Substitutions in a minibinder against a MarR family transcriptional regulator

The target is a DNA-binding MarR family transcriptional regulator from Actinomycetes.

Target sequence: MDGADELRWLDEDEQAAWTTLVSVLLTLPGALDAQLQADAGMTLYEYLVLSGLTYAPEGTMRLSDLALVTNGSQSRLSQVATKLERRGWLVRQRDPDDGRSTLAVLTPAGRAKVDQTSPGHVETVRRLIFDPLTAAQVRQMREINRRIRTAVDPNGSVMFRAHGV

Starting minibinder: MTRNEKLIAFFDKYLEQTKAIFAEPDKEKGLKLLAEMIEFGDKSRIDIYGGDTEDPSVQLLILLIETTAANLAYNISKL

Folding the sequences together gives this model.
């Protein structure tokens, strides 16, 4: 067998798909961020942090876990948490069960802010992503994403499970 | 122009250039088109992101430009 001698380079369709995939990866976050800044006065990452807490029991999560599920560094999350704390949307406190750990706790004002912001954000997600697609394309996109994520992380990392629930 | 507007314009042209290279049957003309595409890619990433090479978005754009150039060069080499 000489499969090692036959690197399969991308054909025209695969090349175009690769290029358009990268174009979405580079432009979609900016478009989502622009909507959130214009409508809610927060960045995409700030919204991701607050909305992540809404799914946590009692709006509470260890900062280290929150950094993981928001795919941010601990340094980036700490800086954002300081901003969000100044706005009264979350507070940080020591974990009573582990004094070396810090908890992020969503405040009532933070939860209200997410509730106020979410409808406009969902409408933007619909407009930018799903309204251009047929129902069949949405189902295929889900399967395409599943296959690529599995190839990237064949063991089913904690990161993907935490976002889904 | 915003960064997103520059990125959209870049990808529109980059897709056109890729299509033109795949459609070109003459090796010498293909190599000339590829050289033009590489120059466009290098100038564009600097226009869009400046000299920044630490941002993950810049790294992904550089990766696209480099892998695309290598892929097209291989396809031209088979002419």
């Amino acid at each position: 067998m000489d499969g090692a001698d036959e690197l399969r380079w991308l054909d025209e369709d695969e090349q175009a798909a690769w290029t358009t995939l990268v174009s979405v990866l580079l432009t979609l976050p900016g478009a989502l961020d622009a909507q959130l800044q214009a409508d809610a006065g927060m960045t995409l990452y700030e919204y991701l942090v607050l909305s992540g807490l809404t799914y946590a029991p009692e709006g509470t999560m260890r900062l280290s876990d929150l950094a993981l599920v928001t795919n941010g560094s601990q340094s980036r999350l700490s800086q954002v948490a300081t901003k969000l704390e100044r706005r009264g949307w979350l507070v940080r406190q020591r974990d009573p069960d582990d004094g070396r750990s810090t908890l992020a706790v969503l405040t009532p004002a933070g939860r209200a802010k997410v509730d106020q912001t979410s409808p406009g954000h969902v409408e933007t997600v619909r407009r930018l992503i799903f309204d251009p697609l047929t129902a069949a394309q949405v189902r295929q996109m889900r399967e395409i994403n599943r296959r690529i994520r599995t190839a990237v992380d064949p063991n089913g990392s904690v990161m993907f499970r935490a976002h889904g629930v | 122009m915003t960064r997103n507007e520059k990125l959209i314009a870049f990808f529109d042209k980059y897709l056109e250039q890729t299509k033109a290279i795949f459609a070109e049957p003459d090796k010498e003309k293909g190599l000339k088109l590829l050289a033009e595409m590489i120059e466009f890619g290098d100038k564009s990433r600097i226009d869009i992101y400046g000299g920044d090479t630490e941002d993950p978005s810049v790294q992904l754009l550089i990766l696209l430009i480099e892998t695309t150039a290598a892929n097209l060069a291989y396809n031209i080499s088979k002419l």

All structures and outcomes here were predicted by computation, and none was measured in an experiment.

1. N4R with L7Q, in the binder's first helix, was a predicted loss for binding against the starting design. N4 had rested on the target's T27 and hydrogen-bonded to its backbone, whereas the longer arginine reached the target's A31 instead. L7 had packed against the target's L26 and T27, but glutamine kept only T27. Losing the backbone bond or the hydrophobic cover on L26 could each have been costly.

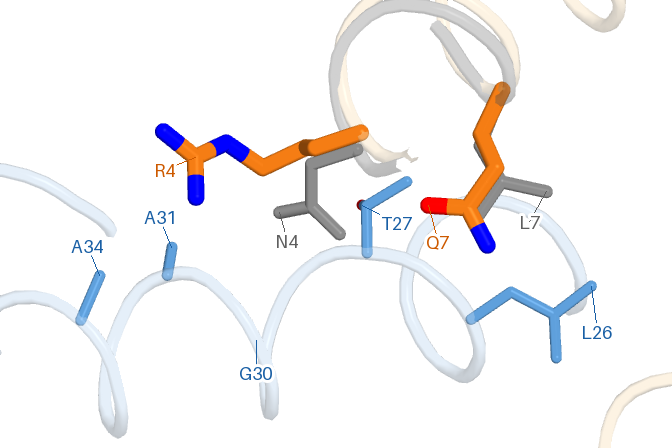
N4R and L7Q near the target's L26, T27 and A31, with old side chains gray, new ones orange and target residues blue. Throughout, dashed lines are the polar contacts of just the one model drawn; the text counts only contacts that most of the models share.

2. With T68Y and N71L in the third helix, the target was predicted to be engaged far worse than by the starting design. Binder T68 and N71 had hydrogen-bonded to the target's Q15, and N71 had also bonded to the backbone of L10 while packing on W9 and L10. The variant could not be placed reliably, so its contacts were unknown. Leucine cannot form side-chain hydrogen bonds, and tyrosine may have been too large for the threonine's space.

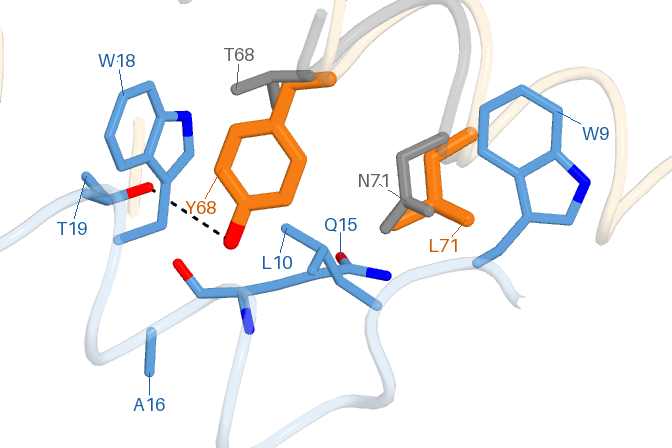
T68Y and N71L with the target's W9, L10 and Q15.

3. Judged against the starting design, the N4A and L64V variant had a much looser predicted hold. Alanine lost the binder's hydrogen bond to the backbone of target T27 and only grazed that residue. In the third helix, L64 had spanned the target's W18, T19 and V22, while the shorter valine missed T19. Both substitutions took material out of the interface, and their costs could not be separated.

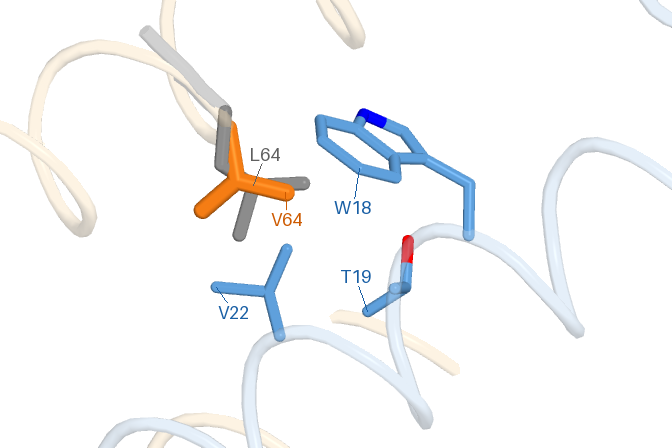
L64V beside the target's W18, T19 and V22.

4. L64T, T68V and A70L, applied to the starting design, yielded a far looser predicted binder, with no dependable bound arrangement. Threonine offered less hydrophobic surface to the target's W18 and V22 than leucine had. Valine resembles threonine in shape but lacks the hydroxyl with which binder T68 could bond to target Q15. Leucine added bulk where A70 had already touched the target's W9. Any of these might have contributed.

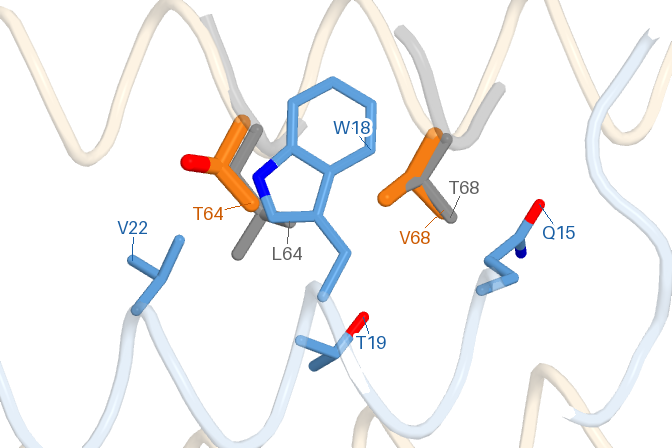
L64T and T68V with the target's Q15, W18, T19 and V22.

5. The starting design was altered by L15N, L61W and L64T, and its predicted grip loosened. In the first helix, binder L15 had lain across the target's A16, T19 and T20, which asparagine traded for a hydrogen bond to T19. W61 still packed on target L26, while T64 kept W18 and V22 but lost T19. Binder F11 also left target V22, and binder T67 lost its bond to target W18. The new polar contact apparently did not repay these losses.

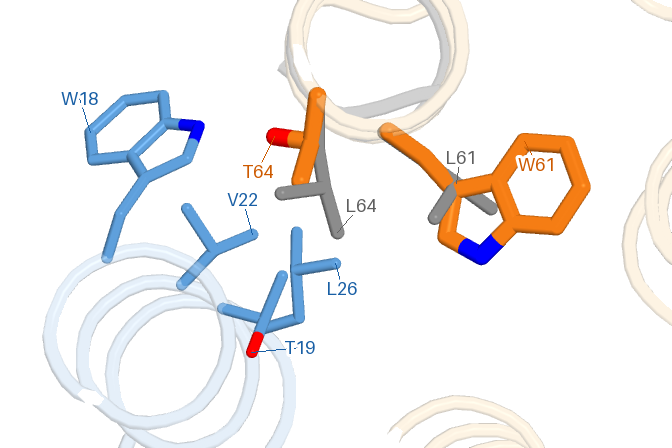
L61W and L64T with the target's W18, T19, V22 and L26.

6. L64F with Y74H was a predicted gain for binding over the starting design. Phenylalanine met the same target residues as leucine, W18, T19 and V22, with a broader hydrophobic face. Histidine kept the tyrosine's packing against target W9 and added a hydrogen bond to it. Binder T18 also came to rest on target Q15. Fuller packing, the new bond or both may have helped. This became the best design so far, and both substitutions were carried forward.

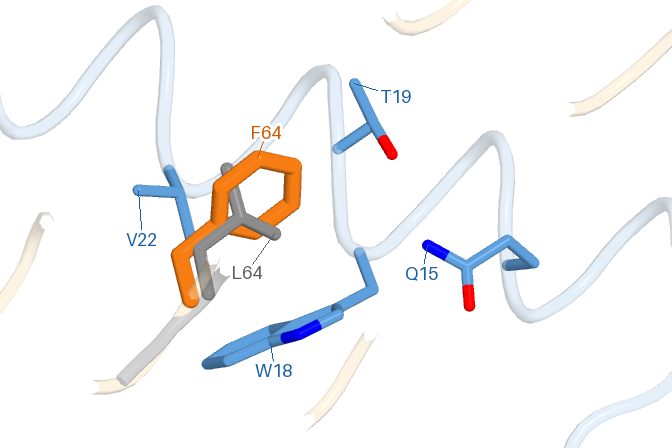
L64F among the target's Q15, W18, T19 and V22.

7. With L61Q and T67H in place, the target was predicted to be engaged about as well as by the best design so far. Glutamine still lay against target L26, as leucine had. Histidine gave up the hydrogen bond from binder T67 to target W18 and only brushed that residue. This suggested that neither the leucine nor that bond was essential. The substitutions were not kept.

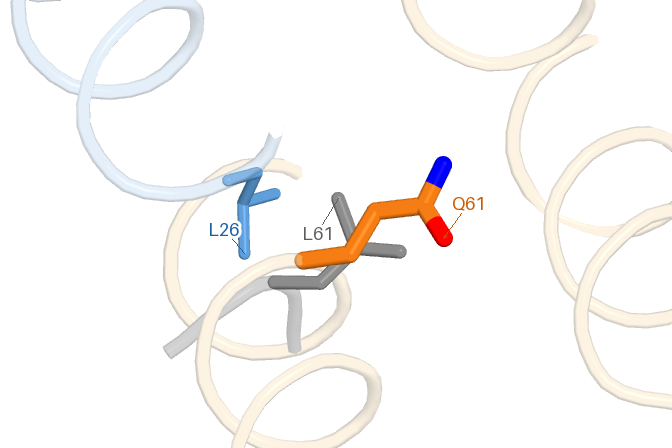
L61Q next to the target's L26.

8. Against the best design so far, the T18S and F22K variant's predicted hold was far looser. Serine lost the contact that binder T18 had made with target Q15. Binder F22 had covered the target's D11, E12 and Q15, whereas lysine only hydrogen-bonded to Q15. Although binder T67 gained packing on target W18, binder L15 came away from the target's A16, T19 and T20. A positive charge near acidic residues looks attractive, but the ring's packing seemed more useful, perhaps helping to seat the first helix.

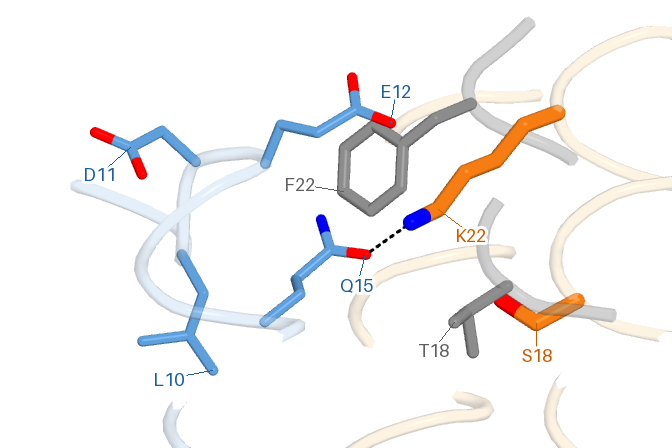
T18S and F22K near the target's D11, E12 and Q15.

9. N4D, L15Y and N71L yielded a much looser predicted binder than the best design so far, and its position on the target was uncertain. Aspartate cannot donate a hydrogen bond to the backbone of target T27 as asparagine can. Tyrosine put a large ring where leucine had fitted against the target's A16, T19 and T20. As in design 2, N71L removed the amide that bonded to the target's L10 and Q15, making it a recurring suspect, though never an isolated one.

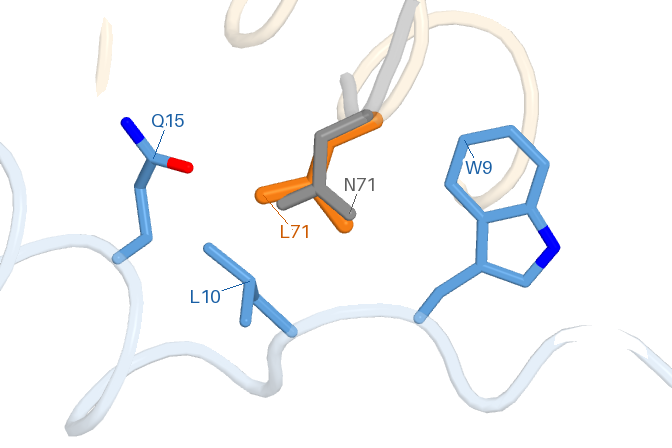
N71L with the target's W9, L10 and Q15.

10. The best design so far was altered by N4R, A70V and N71S, which greatly loosened its predicted grip. Arginine packed on the target's T27 and A31 without making the backbone bond. Valine still touched target W9, as alanine had. Serine lost the asparagine's hydrogen bonds and made only faint contact with the target's W9, L10 and Q15. Together with the leucine variants, this suggested that binder position 71 needed both polarity and reach.

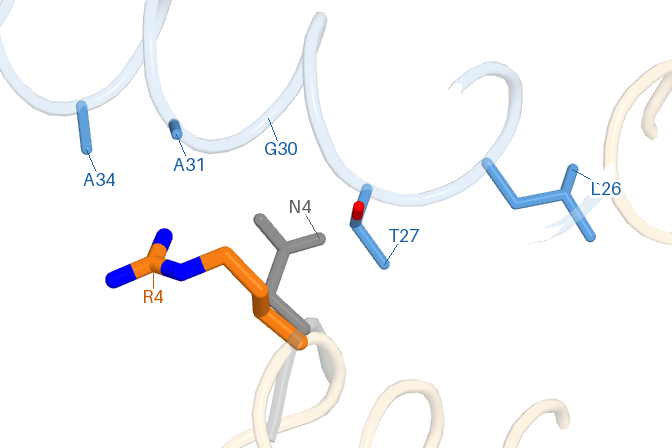
N4R near the target's L26, T27 and A31.

11. L7M with T18F was a large predicted loss for binding relative to the best design so far. Methionine kept the leucine's contacts with the target's L26 and T27, and phenylalanine kept the threonine's contact with target Q15. The losses appeared nearby, as binder L15 left target T20 and binder F22 left the target's D11 and Q15. The new ring, a helical turn from each, may have crowded them, although a cost from methionine could not be excluded.

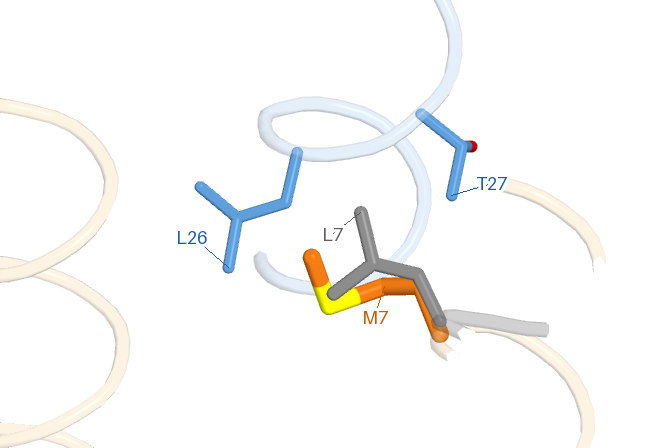
L7M against the target's L26 and T27.

12. With F22H and T67F in place, the target was predicted to be engaged far worse than by the best design so far. The smaller, more polar histidine touched target E12 but no longer D11 or Q15. F67 replaced a hydrogen bond to target W18 with packing on L10 and W18. Meanwhile, binder T18 and T68 both stopped packing on target Q15. The added aromatic contact apparently could not offset the thinner cover around that glutamine.

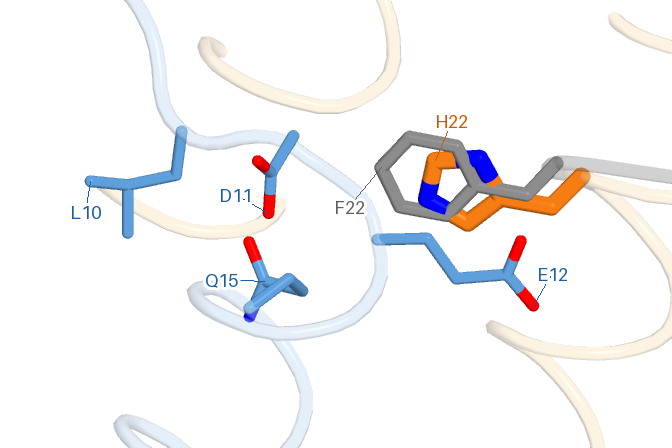
F22H beside the target's D11, E12 and Q15.

13. Compared with the best design so far, the F11E and F22W variant had a looser predicted hold. Binder F11 had packed on the target's V22, S23 and L26. Glutamate stayed on S23 and hydrogen-bonded to it but left the hydrophobic residues, which are poor partners for a charge. Tryptophan kept the target's D11 and E12 while missing Q15, which binder T18 also lost. Even another aromatic residue did not reproduce the fit of binder F22 here.

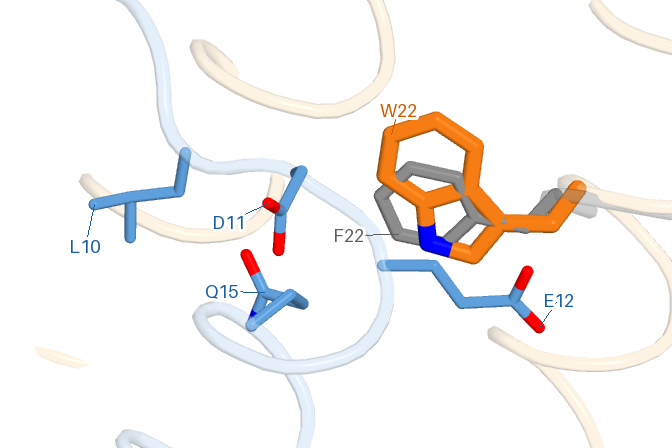
F22W beside the target's D11, E12 and Q15.

14. S57D, F64L and A70P yielded a binder predicted to be roughly equivalent to the best design so far, and were not kept. Aspartate packed on target L26, which serine had hardly reached, and proline retained the contact with target W9. The restored leucine still met the target's W18, T19 and V22. Binder L63 gained contact with target W18, while binder T18 lost target Q15. Either phenylalanine mattered little to the gain in design 6, or the other changes compensated for its removal.

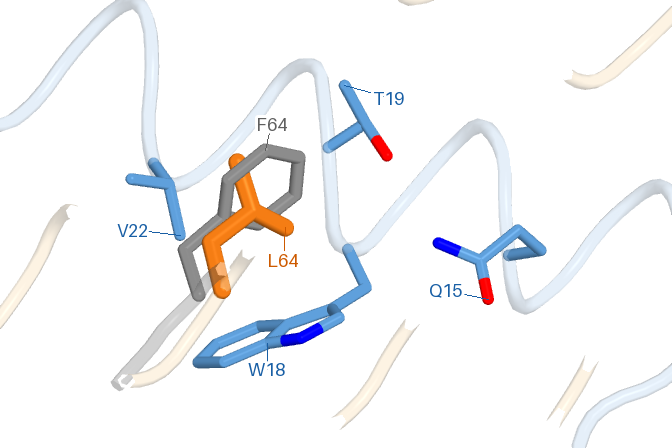
F64L among the target's Q15, W18, T19 and V22.

15. The best design so far was altered by V58A, E66K and N75H, all in the third helix, and its predicted grip tightened. None of these positions touched the target consistently before or after, so their contacts did not explain the result. An indirect effect on the helix or on overall charge was possible, since alanine favors helices more than valine does and E66K reverses a charge. All three were carried forward in the new best design so far.

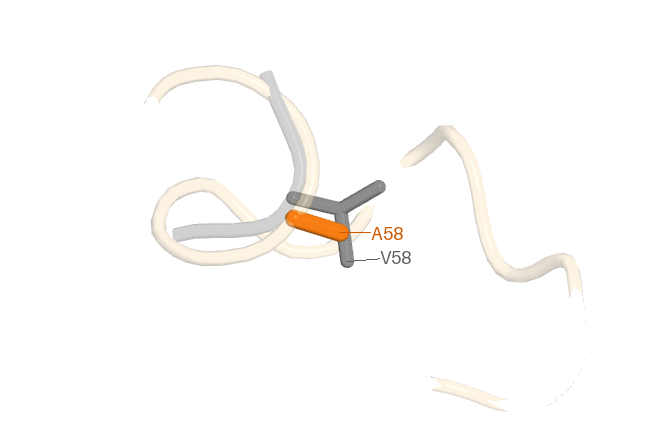
V58A, with no target residue close enough to be drawn.

16. L15Q, F22K and S57I together were a large predicted loss for binding against the best design so far, and no bound arrangement could be trusted. Glutamine made the binder polar where leucine had covered the target's A16, T19 and T20. Lysine again removed the ring from the target's D11, E12 and Q15, while isoleucine added bulk near target L26. The first two changes seemed the likelier causes, given designs 5 and 8.

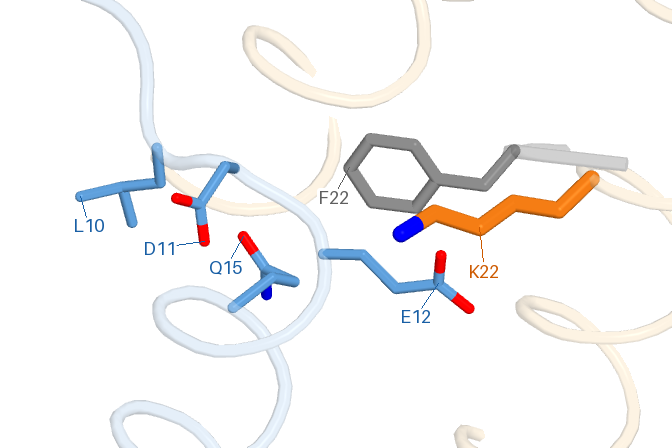
F22K with the target's D11, E12 and Q15.

Design 15 was the best overall, carrying V58A, L64F, E66K, Y74H and N75H. It was predicted to bind far better than the starting design, through a confidently modelled interface in which binder L72 also packed on target Q15.

Final minibinder: MTRNEKLIAFFDKYLEQTKAIFAEPDKEKGLKLLAEMIEFGDKSRIDIYGGDTEDPSAQLLILFIKTTAANLAHHISKL

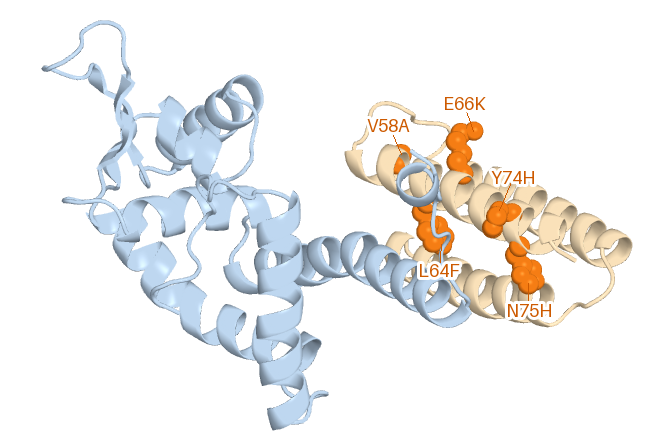
The final complex, with the target pale blue, the binder pale orange and side chains that differ from the start as orange spheres.

For this target, the predictions favored hydrophobic cover along the helical face from A16 to T27, supplied by binder L7, F11, L15 and L60, with phenylalanine or leucine at 64. Around the target's Q15, they favored keeping binder T18, F22 and T68. At the ends of the interface, they favored well-placed hydrogen bonds, from binder N4 to the backbone of target T27, N71 to the target's L10 and Q15, and H74 to target W9. Binder positions 57, 61, 67 and 70 tolerated some changes.

The predictions argued against polar replacements at binder positions 11 and 15, smaller side chains at 64, added bulk at 18 or 68, and the loss of N4, F22 or N71. A new hydrogen bond was generally a poor trade for lost packing. Because every design combined substitutions, these preferences remained inferences about the individual positions.